Biochemist: The target is a DUF3990 domain-containing protein from Eubacteriales: METVIYYGGYKIVKHPNIIVGKNIKDFGYGFYCTRIKEQAEKLVNKYKTPVINSYALTDISDLNVKVFEKYDKEWLDFVVHCRSGGEHDYDIVEGFMCDDTILDNLEDYINGHIDKTRFLEMMKLKWSNKQISFHTVKALKRLKFIECEKIKK

The starting design is a 73-residue minibinder: QVFEEIVVSPAAREKLLKLGQEDLEEEEDEDEEVVGVKVYKGKDGYQAVFYYRDKNGNLKKIYMLFVFEEILQ

Where do they meet?

Structural biologist: Mainly along the target's loops at Y10, K11 and H15 through N23, with strand residue Y7 and helical V137, L140 and K141 also at the site. Structures and outcomes alike are computed, with each edit's effect inferred from a predicted interface rather than measured.

Biochemist: D23, in the binder's first helix, rests against target I19. Which way does D23A move predicted binding?

Structural biologist: Upward, by prediction, so this becomes the parent, our best design so far. Alanine keeps the contact and probably spares a charge from sitting beside a hydrophobic side chain.

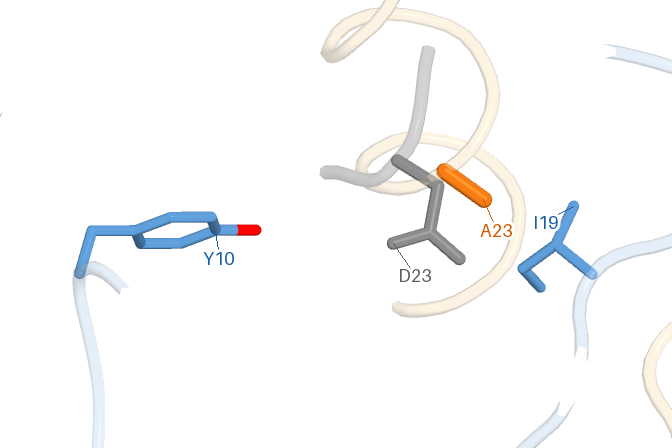
D23A with target Y10 and I19; close-ups show old side chains gray, new ones orange and target residues blue. Only one of the repeated predictions is pictured each time, with dashes for its possible hydrogen bonds; the description keeps to bonds found in a majority of the models.

Biochemist: Helix residue L19 grazes target K11, M64 in the third strand lies against N17 and I19, and loop residue F66 brushes N17 and V137. How do L19F, M64I and F66W together affect modelled affinity?

Structural biologist: Predicted affinity falls sharply. I64 keeps methionine's partners, while both new rings only skim the target. Bulk or branching may fit poorly, but no edit is isolated.

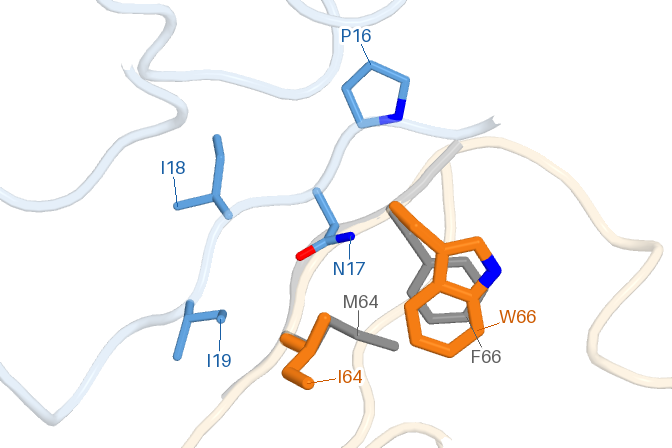
M64I and F66W with target P16, N17, I18 and I19.

Biochemist: Loop residue F68 leans on target H15. Is F68P predicted to raise or lower binding?

Structural biologist: Neither, most likely. Proline still meets H15, so an aromatic ring seems unnecessary. Salt bridges appear elsewhere and some packing goes. The parent stays.

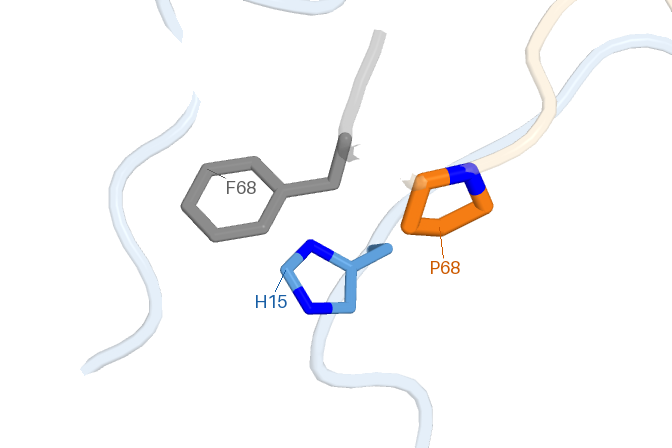
F68P with target H15.

Biochemist: Y52, in the second strand, lies against target K22. What is the net effect of Y52E?

Structural biologist: A large predicted loss, even though glutamate forms a salt bridge with K22. Perhaps the ring supports the lysine's hydrocarbon stem or the binder's own fold.

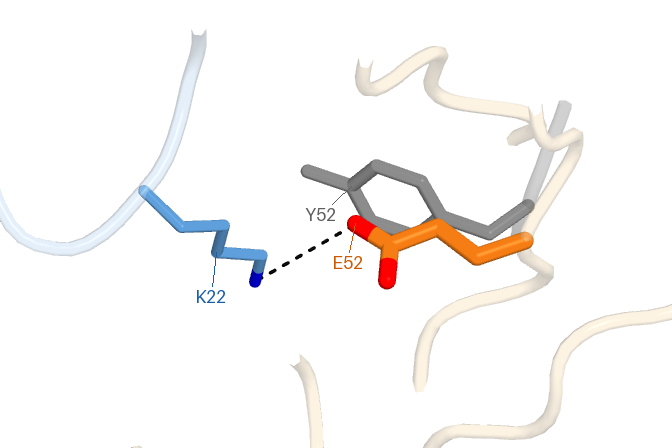
Y52E with target K22.

Biochemist: L65, just past the third strand, touches target I18 and hydrogen-bonds to it backbone to backbone. Would L65N be expected to hold more firmly?

Structural biologist: About as firmly, in the model, and we keep leucine. Asparagine loses the packing but retains the backbone bond, which may be what matters here.

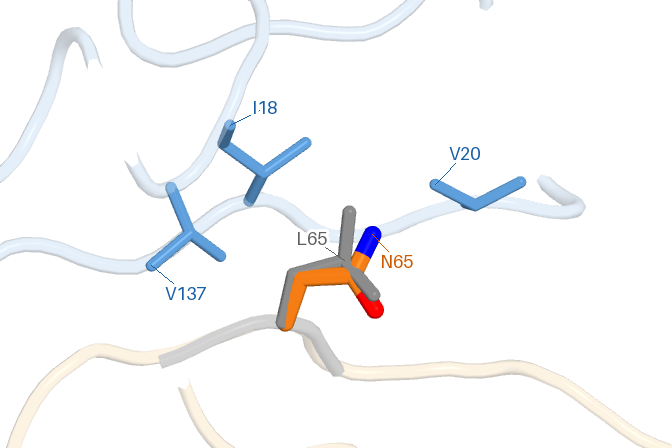
L65N with target I18, V20 and V137.

Biochemist: Helix residue L24 contacts target K22. Does L24I, combined with M64I and F66W, disrupt the modelled association?

Structural biologist: Yes, severely, by prediction. Both isoleucines keep the old partners, W66 makes only glancing contact, and binder D44 loses its backbone bond to target K141. Both designs containing M64I fare badly, which is suggestive but not proof.

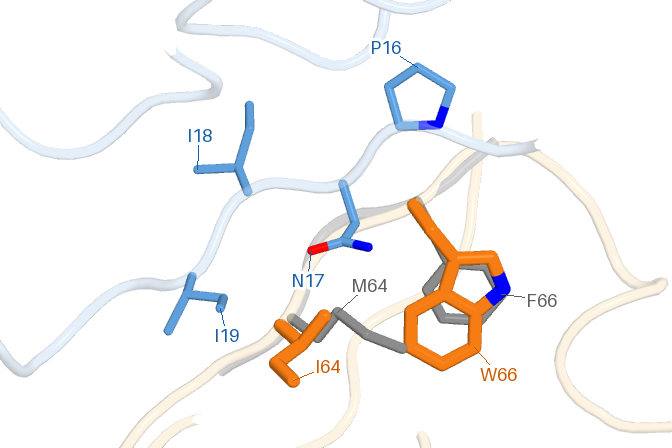
M64I and F66W with target P16, N17, I18 and I19.

Biochemist: Helix residue R13 has no lasting target contact, F66 brushes the target, and F68 meets H15. Where does computed binding go with R13K, F66W and F68P?

Structural biologist: Predicted binding improves, and all three edits enter the parent. K13 stays off the interface and P68 keeps H15. W66 now nestles against target H15, V137, L140 and K141, with backbone hydrogen bonds to H15 and N17. Proline, neutral alone, may shape the loop to seat it, though credit belongs to the combination.

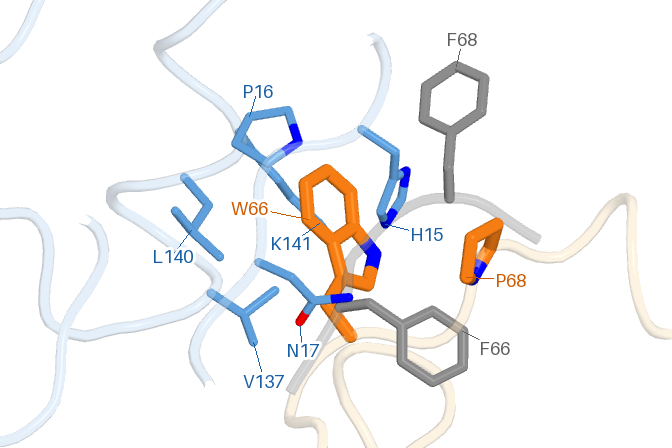
F66W and F68P with target H15, P16, N17, V137, L140 and K141.

Biochemist: In this parent, L19 has no regular target contact. What does L19F alone do to predicted affinity?

Structural biologist: Modelled affinity drops steeply. The ring skims target K11, N17 and I19, while binder W66 loses H15 and L140. Its bulk may shift the neighboring interface, which could also account for the earlier design containing L19F.

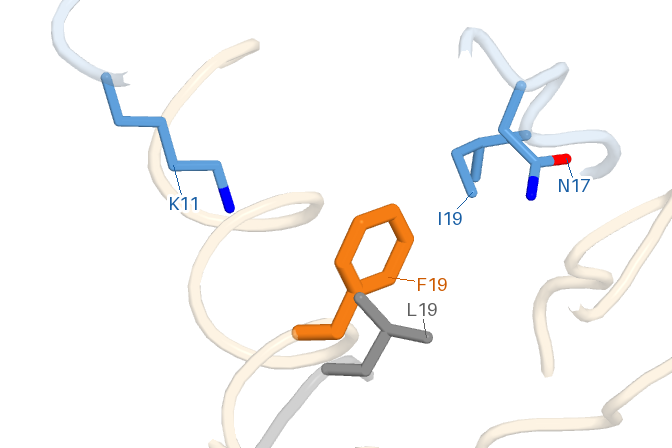
L19F with target K11, N17 and I19.

Biochemist: W66 spans target H15 and the helical patch. Would W66N be expected to raise or lower binding?

Structural biologist: Predicted binding hardly changes, and tryptophan stays. Asparagine hydrogen-bonds to the backbone of target P16 and still touches V137 and L140. A polar contact can apparently substitute for the large ring.

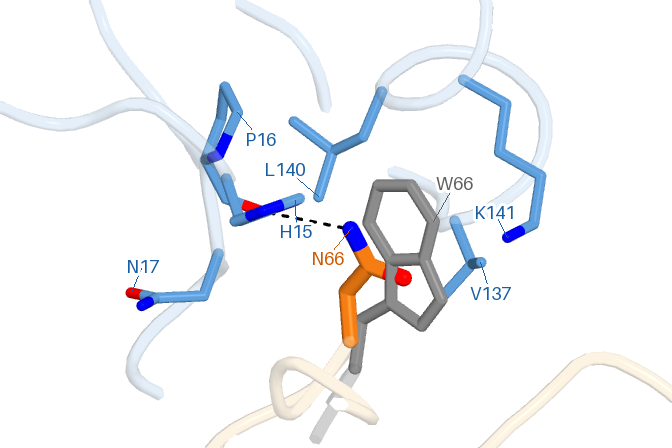
W66N with target H15, P16, N17, V137, L140 and K141.

Biochemist: Helix residue E22 bonds to target Y10 and pairs with K11. On the third strand, I62 touches I19, and Y63 meets V20 through packing and a backbone bond. What is the net effect of E22M, I62E and Y63Q?

Structural biologist: A heavy predicted loss, with no reliable placement of the binder and so no contacts to interpret. Polar side chains plausibly suit that hydrophobic stretch badly, but the edits can't be separated.

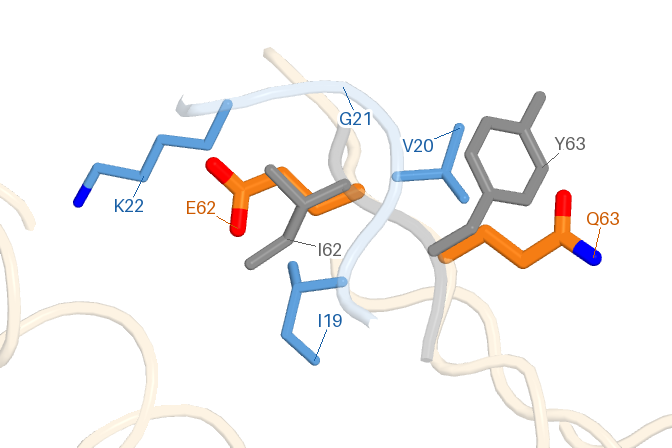
I62E and Y63Q with target I19, V20, G21 and K22.

Biochemist: A23 touches target I19, loop residue E28 pairs with target K46, and W66 spans its patch. Is a design with A23K, E28Q and W66F predicted to hold more firmly?

Structural biologist: Far less firmly, the model says. K23 still touches I19, Q28 turns to target K22 and N23, and F66 lacks the H15 and L140 contacts. Added positive charge near a lysine-rich site could contribute, as could the altered packing.

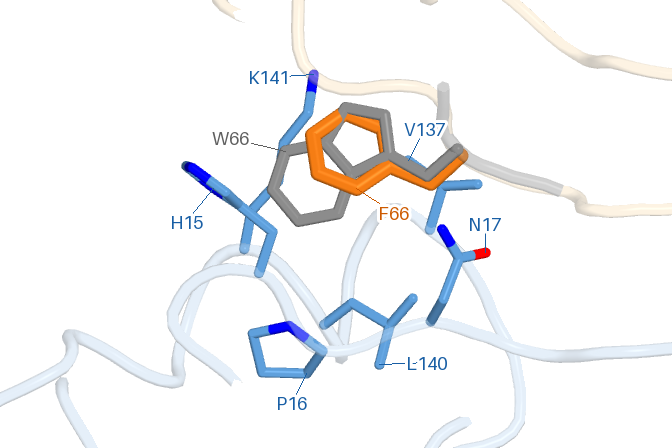
W66F with target H15, P16, N17, V137, L140 and K141.

Biochemist: Y52 now hydrogen-bonds to target K22, strand residue K61 grazes G21, and L65 lies against I18 and V20. Do Y52F, K61R and L65F disrupt the modelled association?

Structural biologist: Yes, the predicted disruption is large. F52 touches K22 without the hydrogen bond, and R61 still grazes G21. F65 keeps its backbone bond but no longer packs against I18, while binder A23 loses I19 and W66 loses H15. Crowding at 65 or the missing hydroxyl might be responsible.

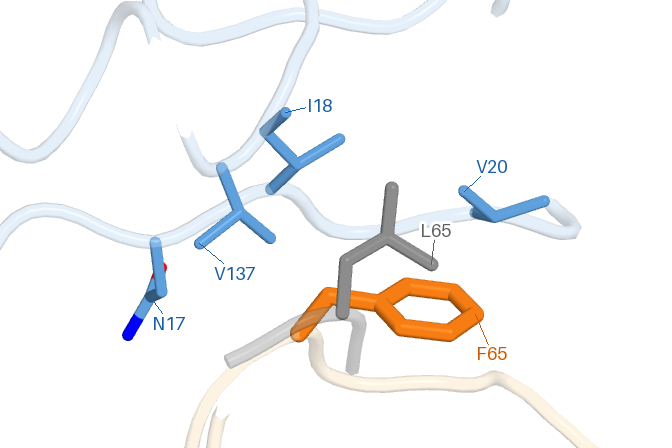
L65F with target N17, I18, V20 and V137.

Biochemist: E22 has a salt bridge to target K11 and a backbone bond with Y10. Which way does E22R move computed binding?

Structural biologist: Neither way appreciably, by prediction, so glutamate stays. Arginine puts like charge beside K11, yet is tolerated. That salt bridge seems dispensable, pointing suspicion at the strand edits that accompanied E22M.

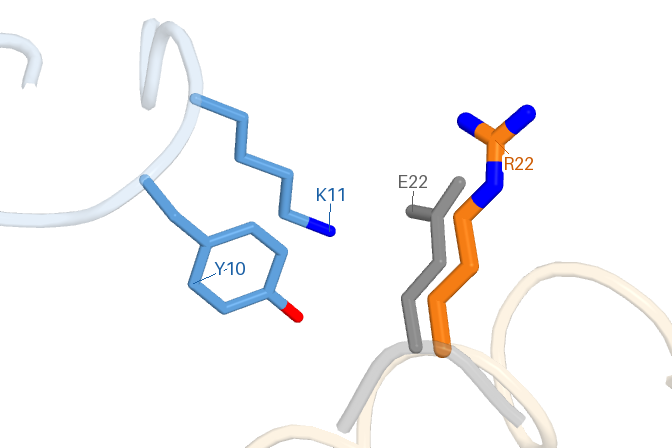
E22R with target Y10 and K11.

Biochemist: M64 lies against target N17 and I19, L65 bonds to I18, and P68 touches H15. How do M64Y, L65P and P68L affect predicted affinity?

Structural biologist: Computed affinity decreases greatly. Y64 leaves I19 and bonds to H15, P65 moves to V137, L140 and K141, and L68 has no stable partner. Proline lacks an amide hydrogen, so it may break the pairing with I18 that asparagine preserved, though it isn't tested alone.

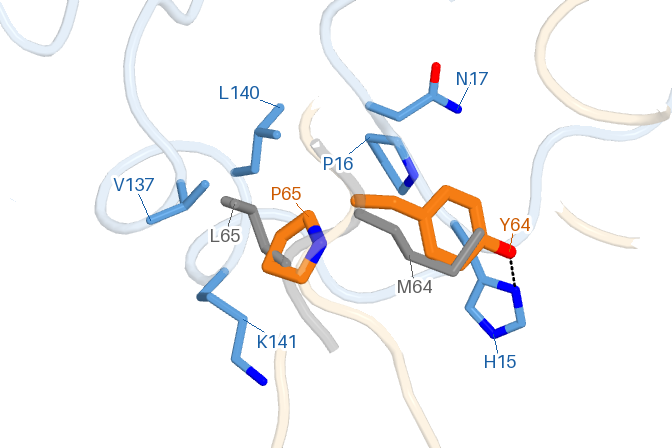
L65P and M64Y with target H15, P16, N17, V137, L140 and K141, the old binder overlaid on the new pose.

Biochemist: Loop residue K43 makes no consistent target contact. Is K43E expected to raise or lower binding?

Structural biologist: It is predicted to raise it, and the edit joins the parent. E43 has no steady partner either, so its contacts don't explain the gain. Neighboring D44 picks up target V137, and a more negative loop may sit better near K141.

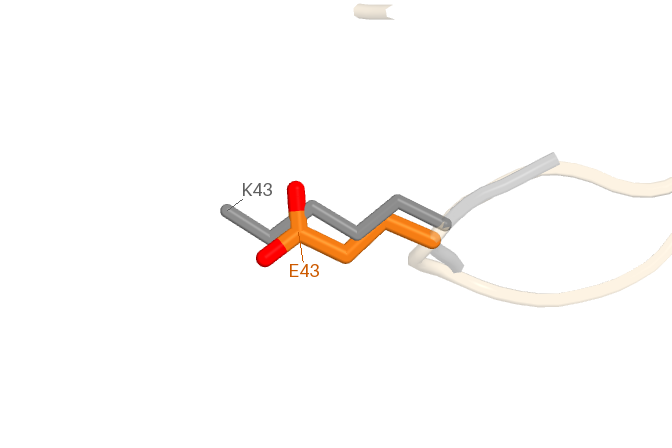
K43E, with no target residue close enough to be drawn.

Biochemist: Y52 only grazes target K22 in this parent. What is the net effect of Y52K?

Structural biologist: A large loss in predicted binding. Lysine sits beside K22's like charge, but repulsion can't be the whole story, since glutamate also fares badly. Losing tyrosine itself is the likelier common cause.

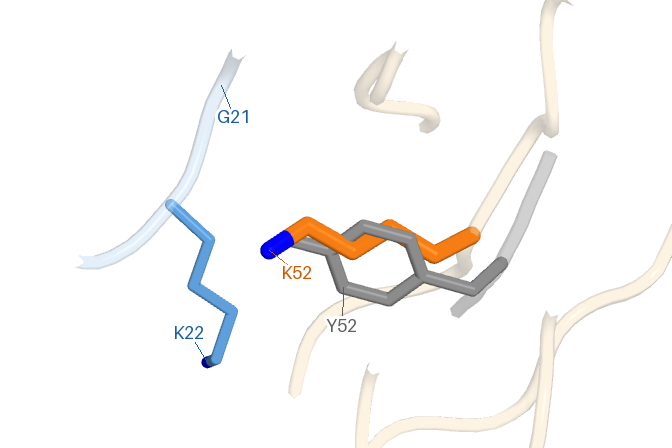
Y52K with target G21 and K22.

Biochemist: Which design is best overall?

Structural biologist: The one carrying R13K, D23A, K43E, F66W and F68P. It is predicted to bind far better than the start, with a confidently modelled interface: QVFEEIVVSPAAKEKLLKLGQEALEEEEDEDEEVVGVKVYKGEDGYQAVFYYRDKNGNLKKIYMLWVPEEILQ

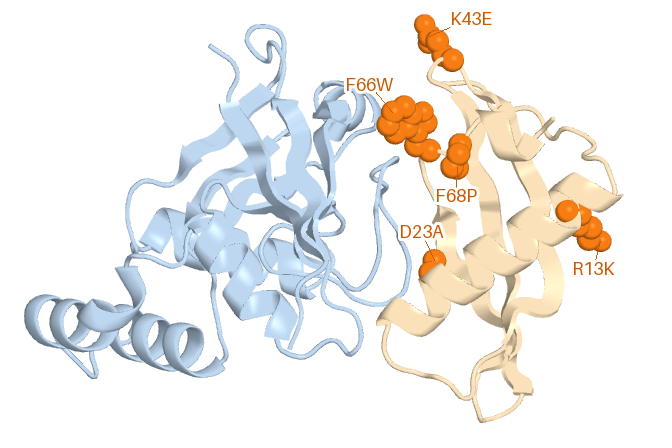
The final complex, with target pale blue, binder pale orange and side chains that differ from the start as orange spheres.

Biochemist: So what does this target want from a binder?

Structural biologist: The predictions favor backbone pairing of binder 63 and 65 with target V20 and I18, flanked by hydrophobic I62 and M64 and a small, uncharged residue at 23 against target I19. Position 65 accepts leucine or asparagine. Tryptophan or asparagine at 66 reaches the target's V137 and L140, with P68 against H15. Around target K22, they favor keeping Y52, alongside L24, E27 and E32. Acidic E43 is preferred to lysine, whereas charge at 22 matters little.

They disfavor phenylalanine at 19 and either charge at 52. Isoleucine or tyrosine at 64, proline or phenylalanine at 65, and polar replacements at 62 and 63 also look risky, though that evidence comes only from combined edits.